An arginine on a loop of the target, an ABM domain-containing protein, stands out at this binding site, with several side chains of a nanobody (VHH) gathered around it. Nearby helices and strands add aromatic and aliphatic surface. All structures and binding effects described here are computed predictions, not laboratory measurements.

The target sequence is: MITVMNRIGVKPEFAAQFEESFRNRAGLVDGMPGFIRNEVLKPTKPGDPYIVLTYWQDEPSFRAWTESDEFKQGHARSGSLPHDAFTGRPVLEVHDVLLSSDN

The starting nanobody is: DVQLVESGGGLVQPGGSLRLSCAASGFTLNDYATGWFRQAPGKEREFIGAIERLGIFPVYAVSEKGRFTISRDNSKNTLYLQMNSLRPEDTAVYYCAADEDTKGSLFRPEDFAYWGQGTLVTVSS

Predicted complex (target, then binder):
């Protein structure tokens, strides 16, 4: 099981538009092979990034999602923000889940 | 050896459409931030738009005003630029670019390690 963590810095004046874009994407990933869970995390402190955190059985399953029609639908031009909305490039990290306490 | 080769440039009338291609060899485009820039005569390279690695998080410059669309076909290892409603001010050499890993930076030309040779687009009646 792996996680994919995407850290996204969003300027405050674009925060509501950014959050709405994810509400419009809701459920697109849910049926994908190897998908486990999706969490969109809102920062609690000014200057902290949003985090899109997904859980997958393996990395090939995640890569297949990024090539899917469902992914393309969620990332269509009409739903994108301009590059000026962001404080920098997103930082994407892939991790193996070493330990989990929720059994 | 890493190569990026643009194609599809040419002469087009105002209001027309054109699709540019950028074929990559020596690396997998999906593992890189990939994007398009252009350079008009006497001007600096201008950012058009990019897709982050793994197809995540497409962004576009405000200056193109929604007329351009970037896509990537991973099976062909090729980046595309669809340009619609072309205007004379879109006349430029168009470059594709790729970068392995750049953190905290905006999409500036200096943030990209690999560049194609460019393809000329001329918009003229």
């Amino acid at each position: 099981m792996i996680t994919v963590m995407n850290r996204i810095g969003v300027k405050p004046e674009f925060a509501a538009q950014f959050e709405e874009s994810f509400r419009n994407r809701a459920g697109l990933v849910d049926g994908m092979p190897g998908f486990i869970r999706n969490e969109v995390l809102k920062p609690t402190k000014p200057g902290d990034p949003y985090i899109v955190l997904t859980y997958w059985q393996d990395e090939p399953s995640f890569r297949a999602w990024t090539e899917s029609d469902e992914f393309k639908q969620g990332h269509a031009r009409s739903g994108s923000l301009p590059h000026d909305a962001f404080t920098g490039r997103p930082v994407l990290e892939v991790h193996d889940v070493l330990l989990s306490s929720d059994n | 050896d890493v190569q990026l080769v643009e194609s599809g440039g040419g002469l087009v009338q105002p209001g027309g459409s054109l699709r540019l291609s950028c074929a990559a060899s020596g690396f997998t485009l999906n593992d890189y931030a990939t994007g398009w820039f252009r350079q008009a005569p006497g001007k600096e390279r201008e950012f058009i738009g990019a897709i982050e690695r793994l197809g995540i998080f497409p962004v576009y410059a405000v200056s193109e005003k929604g007329r351009f669309t970037i896509s990537r076909d991973n099976s062909k290892n090729t980046l595309y630029l669809q340009m619609n409603s072309l205007r004379p001010e879109d006349t430029a050499v168009y470059y594709c670019a790729a970068d392995e890993d750049t953190k905290g930076s905006l999409f500036r030309p200096e943030d990209f390690a690999y560049w194609g040779q460019g393809t000329l687009v001329t918009v003229s009646s």

Numbering is sequential along each chain and follows no antibody scheme. Each candidate carries substitutions in the binder and is compared with the parent sequence, the best design up to that point.

What happens with Glu52Gln, in CDR2, where the glutamate forms a salt bridge with target Arg89 and lies against Pro90? The substitution is predicted to be helpful and enters the parent sequence. Gln52 gives up the salt bridge, keeps the Pro90 contact, and hydrogen bonds to target Asn6 and the Pro90 backbone. An amide can donate hydrogen bonds as a carboxylate cannot, which probably suits this spot.

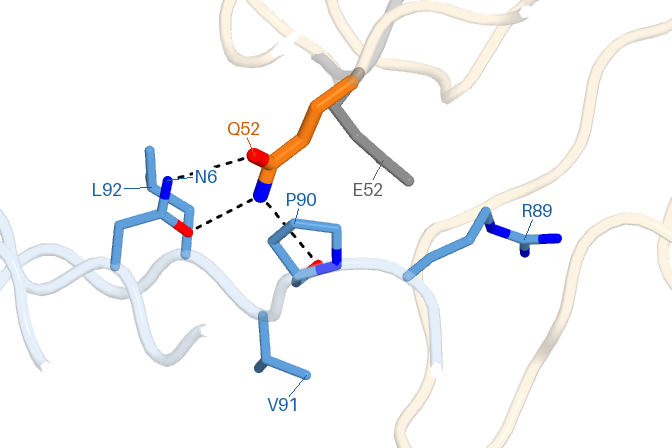
Glu52Gln is shown with the old side chain in gray, the new one in orange, and target residues including Asn6, Arg89 and Pro90 in blue. Throughout, dashed lines are the polar contacts of just the one model drawn; the text goes by what most predictions agree on, which may be fewer bonds.

How does Leu106Tyr fare in CDR3, where the leucine rests on target Gly88 and makes a backbone hydrogen bond to Arg89? It is predicted to be harmless but no improvement, so the parent sequence stands. The tyrosine only grazes Arg89, suggesting that little depends on the leucine's contacts.

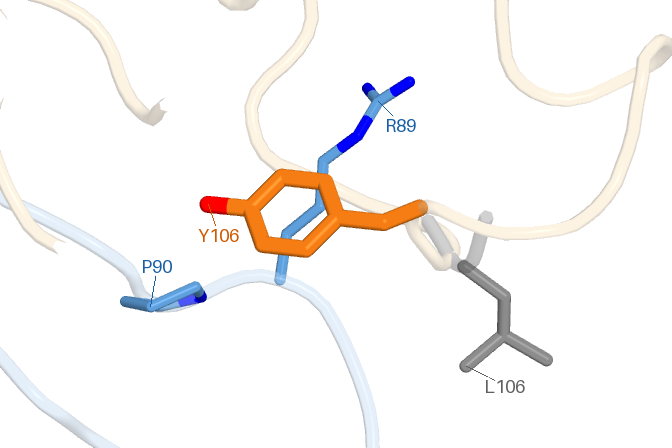
Leu106Tyr appears beside target Arg89 and Pro90, with the old binder laid onto the new pose.

What about Phe112Asp, which puts a negative charge where a CDR3 ring leans on target Arg89? This one is predicted to be very harmful, and Phe112 stays. The candidate has no reliable modelled placement on the target, so there are no new contacts to read. The ring may support the shape of CDR3 in a way that a small, charged side chain cannot.

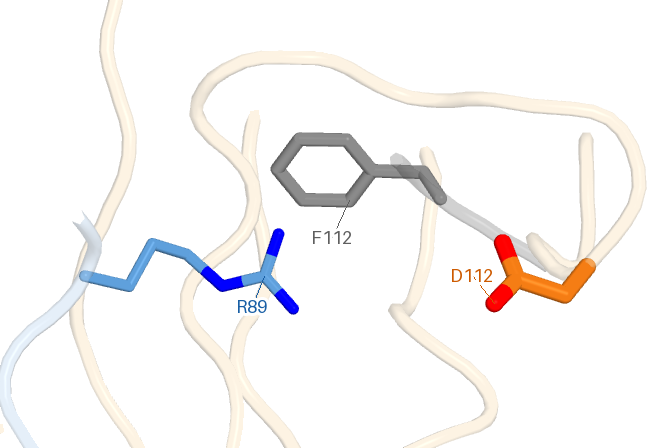
Phe112Asp is laid onto the parent's pose, next to target Arg89.

In CDR2, Leu54 sits against Phe62 on a target helix, so what does Leu54Lys do? It is predicted to be strongly harmful and is dropped. Again, no trustworthy arrangement of the complex emerges. A likely cause is the cost of drawing a charged amine out of water and onto a hydrophobic surface.

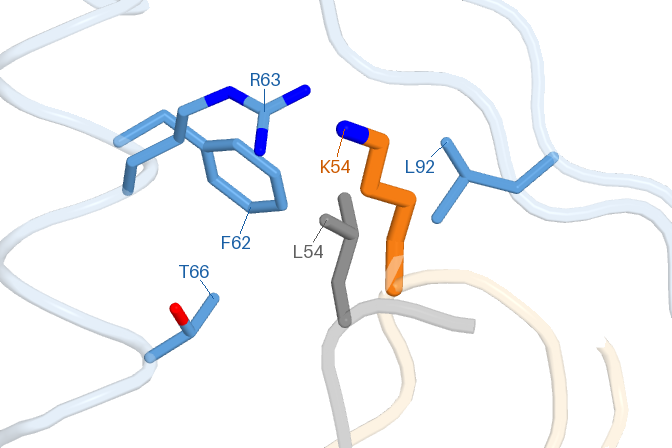
Leu54Lys is overlaid on the parent's pose among target Phe62, Arg63, Thr66 and Leu92.

What comes of Ala33Phe + Ser105Asp, given that the CDR1 alanine touches target Arg89 and the CDR3 serine hydrogen bonds to it? Together they are predicted to be helpful, and both are carried forward. Phe33 packs against Arg89, while Asp105 only brushes target Gly88 and Arg89 in this model. A ring offers arginine a broad face and an acid complements its charge, but this candidate cannot separate the two effects.

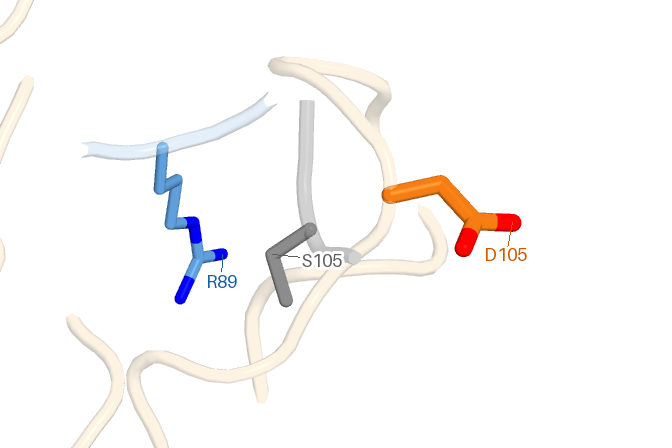
Ser105Asp is shown beside target Arg89.

In CDR3, Thr102 has no consistent target contact and Phe112 now only skims target Arg89, so how does Thr102Leu + Phe112Gln turn out? The pair is predicted to be very harmful, and neither is kept. Gln112 hydrogen bonds to Arg89 and Leu102 lightly touches target Arg89, Pro90 and Val91, while binder Phe107 loses its packing on the arginine. Removal of the Phe112 ring is the natural suspect, given Phe112Asp, though the leucine may contribute.

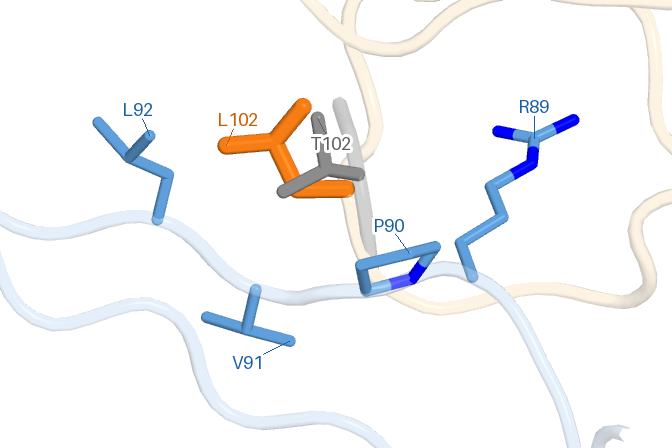
Thr102Leu is drawn with target Arg89, Pro90, Val91 and Leu92.

What if Leu54Phe puts a ring in place of the leucine lying against target Phe62? The change is predicted to be helpful, and the parent sequence takes it up. Phe54 retains that contact and also reaches target Arg63 and Leu92. The larger nonpolar side chain appears to fill the space between helix and strand more completely.

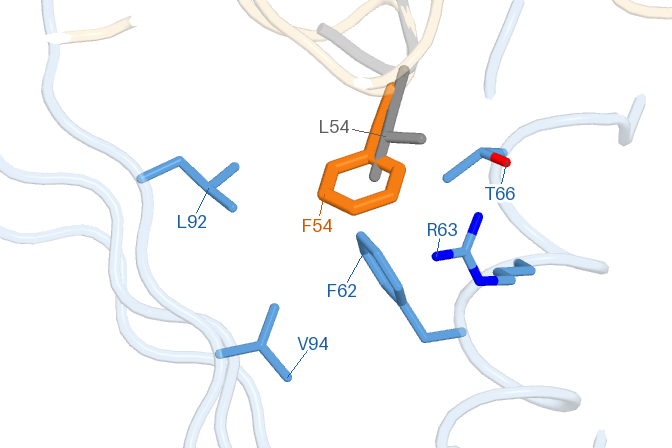
Leu54Phe is shown among target Phe62, Arg63, Thr66, Leu92 and Val94.

How does Val59Thr affect a CDR2 position that rests on target His83 and Phe86? It is predicted to be harmless, with no clear gain, so Val59 remains. Threonine keeps the His83 contact and hydrogen bonds to the backbone of target Leu81 and His83, but no longer packs against Phe86. The polar gains may simply offset the hydrophobic loss.

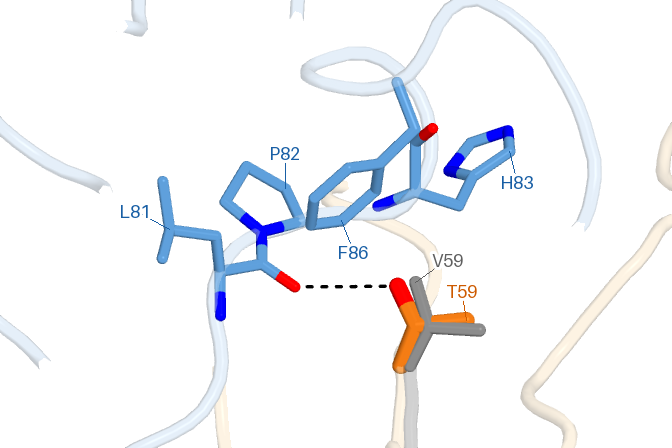
Val59Thr appears with target Leu81, Pro82, His83 and Phe86.

What follows from Thr102Ala, which shortens a CDR3 side chain now just within reach of target Val91? The trimming is predicted to be neutral, and the parent sequence is unchanged. Alanine makes the same faint contact, so the threonine probably contributes little to the interface.

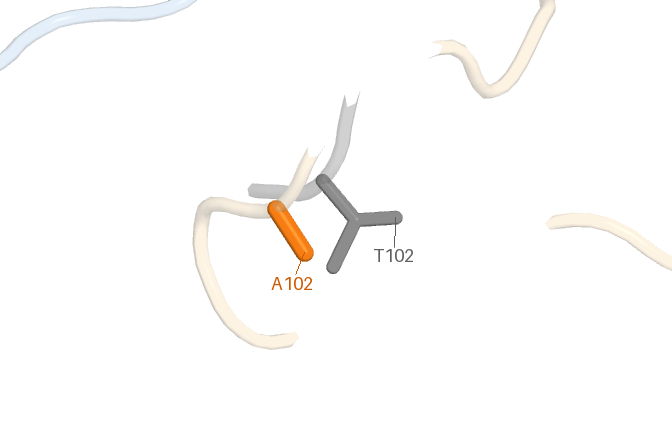
Thr102Ala is shown with no target residue close enough to draw.

Arg53 in CDR2 lies along target Leu92 and hydrogen bonds to its backbone, so what is the effect of Arg53Ile? It is predicted to be harmful, and the arginine stays. Isoleucine still touches Leu92, but its side chain cannot make the hydrogen bond, which plausibly explains the loss. Even a hydrophobic target residue has polar backbone atoms to satisfy.

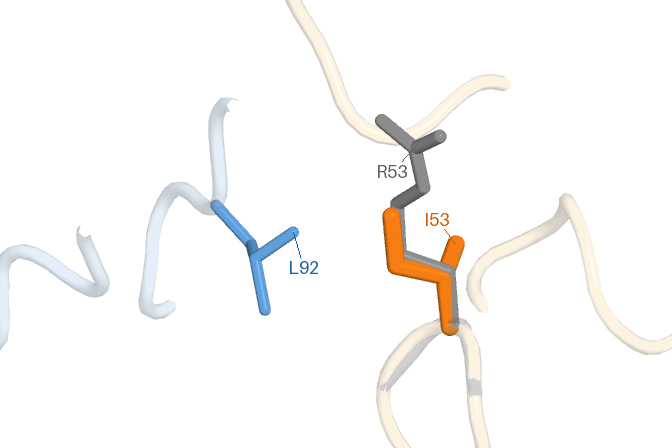
Arg53Ile is shown next to target Leu92.

Where does Pro58Lys + Leu106Asp lead, when the CDR2 proline grazes target His75 and Ser80 and the CDR3 leucine has a backbone hydrogen bond to Arg89? The combination is predicted to be helpful and becomes the parent sequence. Lys58 packs against target Ser78 and bonds backbone to backbone with Gly79, while Asp106 lightly touches target Thr87, Gly88 and Arg89. Binder Tyr60 shifts from target Arg77 to Gly79, and binder Glu64 loses its salt bridge to Arg77. Replacing proline frees a backbone NH, and the aspartate adds negative charge near Arg89, so either could be responsible.

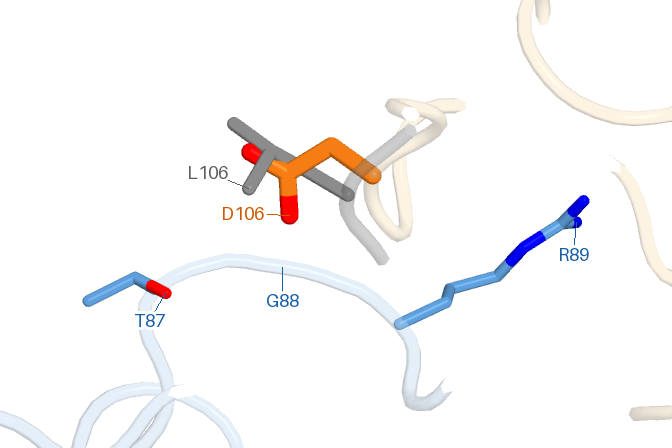
Leu106Asp is drawn beside target Thr87, Gly88 and Arg89.

What do the rings of Val59Phe + Asp101Phe bring, where the valine contacts target His83 and Phe86 and the CDR3 aspartate skims Pro90, Val91 and Leu92? This candidate is predicted to be harmful and is set aside. Phe59 meets target Phe86 and Pro90, Phe101 makes only glancing contact, and binder Phe33 and Phe57 both lose their packing on Pro90. Phe59 may be crowding its neighbours, although neither substitution is tested alone.

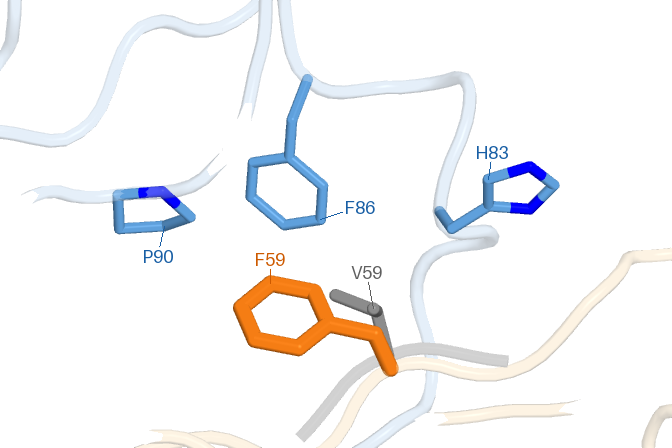
Val59Phe appears with target His83, Phe86 and Pro90.

Asp31 in CDR1 forms a salt bridge with target Arg63, and Phe57 in CDR2 nestles against target Ile8, Phe86 and Pro90, so what does Asp31Phe + Phe57Arg do? It is predicted to be severely harmful, and the parent sequence stands. Phe31 touches Arg63 without pairing with its charge. Arg57 keeps only the Ile8 packing and comes close to target Arg25, another positive charge. Repulsion, lost hydrophobic contact and the missing salt bridge could all play a part.

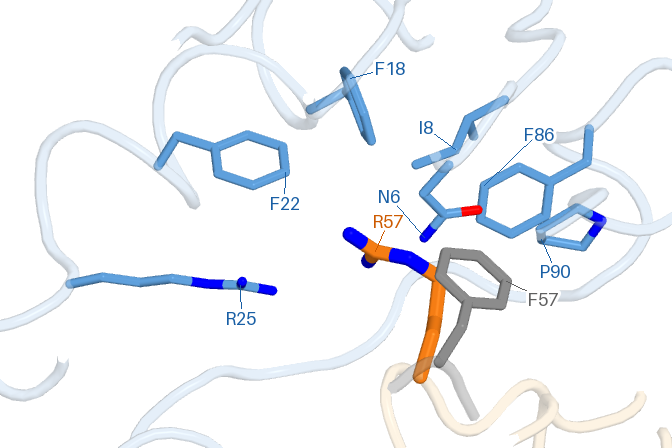
Phe57Arg is shown among target residues including Ile8, Arg25, Phe86 and Pro90.

How does Phe54Ile compare, replacing the ring that spans target Phe62, Arg63 and Leu92? The swap is predicted to be harmful, so Phe54 is retained. Isoleucine reaches Phe62 and Leu92 but not Arg63, and binder Ile56 loses contact with target Trp65. As with leucine, an aliphatic side chain seems to cover this patch less well than a ring.

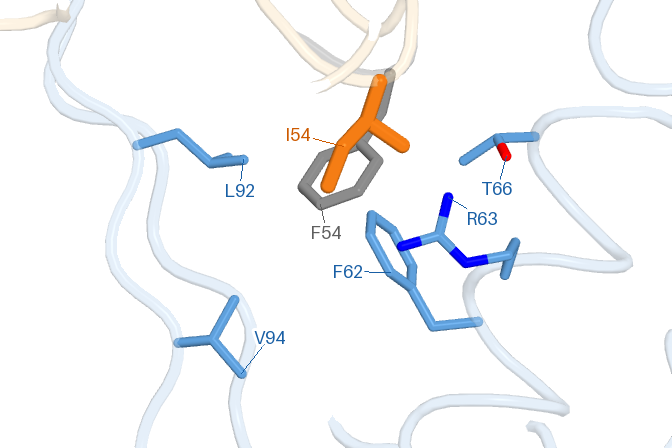
Phe54Ile is drawn with target Phe62, Arg63, Thr66, Leu92 and Val94.

What results from Phe33Glu + Arg53Phe, with the phenylalanine now covering target Arg89 and Pro90 and the binder's arginine bonded to the backbone of target Leu92? Predicted to be very harmful, the pair is discarded. Glu33 forms a salt bridge with Arg89, but binder Asp105 loses the one it has by now formed there, and Phe53 hardly reaches Leu92. One charge pair seems merely to replace another, while ring packing and a hydrogen bond disappear. Each substitution's share of the damage is unresolved.

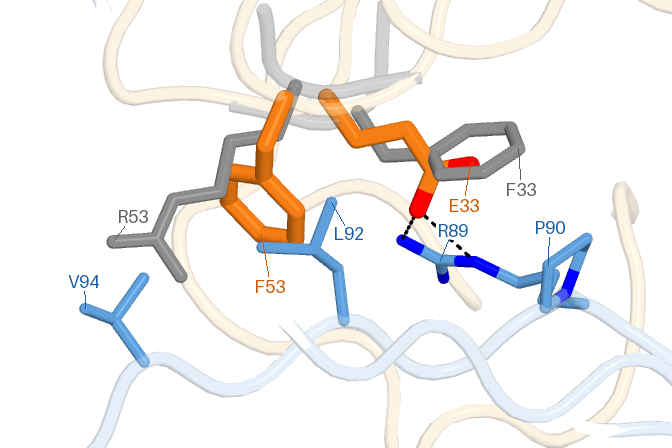
Phe33Glu + Arg53Phe is shown with target Arg89, Pro90, Leu92 and Val94.

What happens when Gly55Tyr adds a side chain at a CDR2 position only faintly touching target Phe71 and His75? The addition is predicted to be harmful, and glycine stays. Tyr55 gains packing against Phe71, so the contacts do not explain the result. The loop may need a backbone shape that glycine adopts more easily.

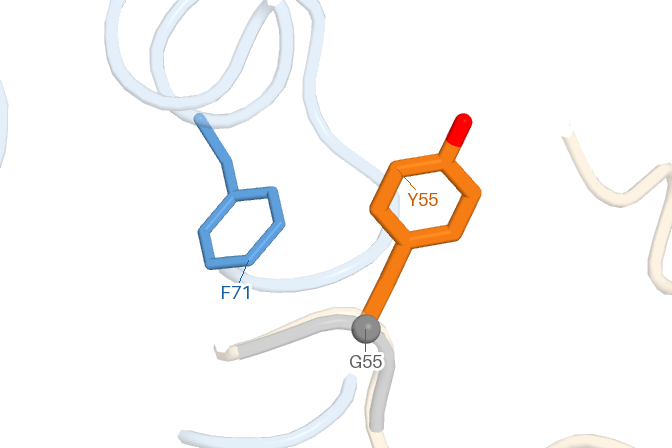
Gly55Tyr appears beside target Phe71.

How does Phe33Leu fare, putting an aliphatic side chain where the CDR1 ring meets target Arg89 and Pro90? It is predicted to be harmful and is not kept. Leucine holds on to Arg89 but misses Pro90, and binder Phe107 loses contact with target Gly88. This single substitution suggests that the broad ring at position 33 matters in its own right.

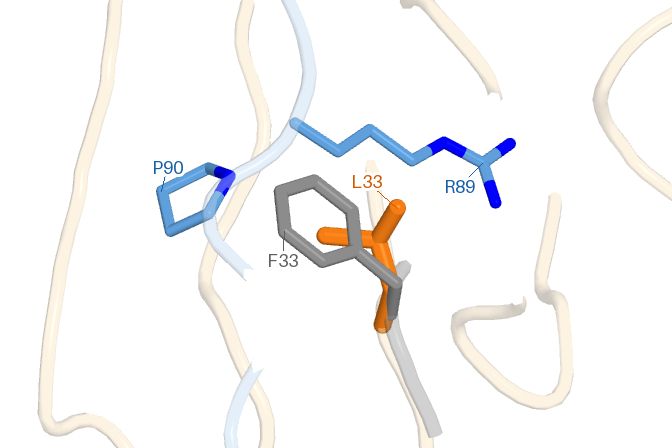
Phe33Leu is shown with target Arg89 and Pro90.

What does Phe33Trp do to the same contacts with target Arg89 and Pro90? The larger ring is predicted to be harmless but no better, so Phe33 remains. Tryptophan packs against both and adds a hydrogen bond to the Pro90 backbone, while binder Ile56 and Phe107 lose their contacts with target Phe62 and Gly88, respectively. Either aromatic ring seems to serve, with the gains and losses perhaps cancelling.

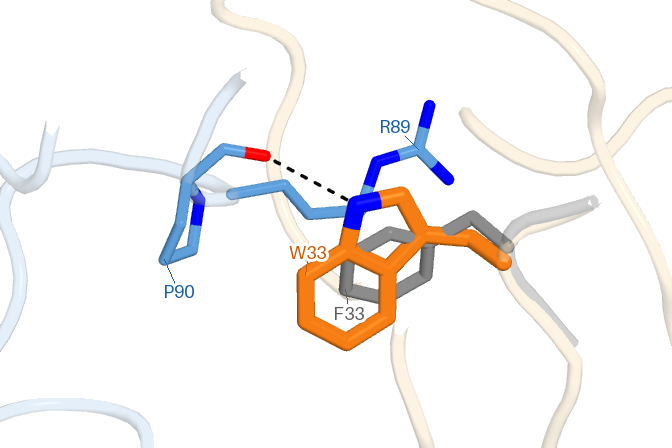
Phe33Trp is drawn beside target Arg89 and Pro90.

The best design overall carries Ala33Phe + Glu52Gln + Leu54Phe + Pro58Lys + Ser105Asp + Leu106Asp. It is predicted to be far better than the start, and its interface is modelled with confidence.

Its sequence is: DVQLVESGGGLVQPGGSLRLSCAASGFTLNDYFTGWFRQAPGKEREFIGAIQRFGIFKVYAVSEKGRFTISRDNSKNTLYLQMNSLRPEDTAVYYCAADEDTKGDDFRPEDFAYWGQGTLVTVSS

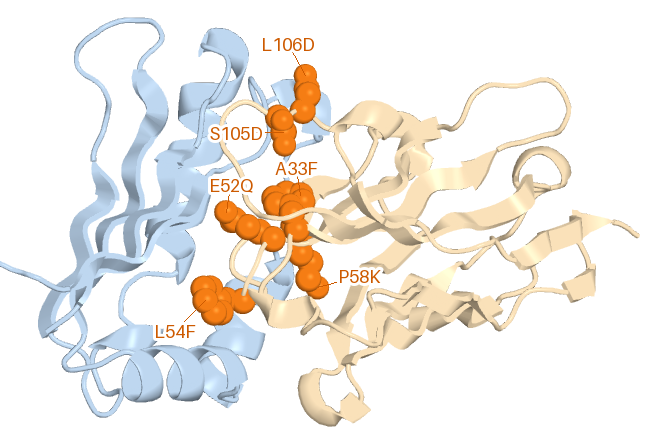
The whole final complex is shown with the target in pale blue, the binder in pale orange, and the side chains that differ from the start as orange spheres.

The predictions favor a binder that surrounds target Arg89 with aromatic rings and acids. Position 33 does best with phenylalanine or tryptophan, Phe107 supplies another ring, and Asp99 and Asp105 form salt bridges. CDR2 covers the target's hydrophobic surface, with Phe54 on Phe62 and Leu92, Ile56 on Trp65 and Phe71, and Phe57 on Ile8, Phe86 and Pro90. Hydrogen bonds to the target backbone complete the fit, through the binder's neutral amide at 52, arginine at 53 and main chain at 58 and 60, while binder Asp31 pairs with target Arg63.

The predictions argue against lysine at binder position 54, aliphatic replacements at 33, 53 or 54, tyrosine in place of Gly55, and loss of the Phe112 ring. Paired substitutions also cast doubt on arginine at 57 and a bulky ring at 59. There is more freedom at 106, and threonine at 59 or alanine at 102 is tolerated. Light contact alone does not make a position safe to change, since Gly55 and Phe112 appear to matter more than their contacts suggest.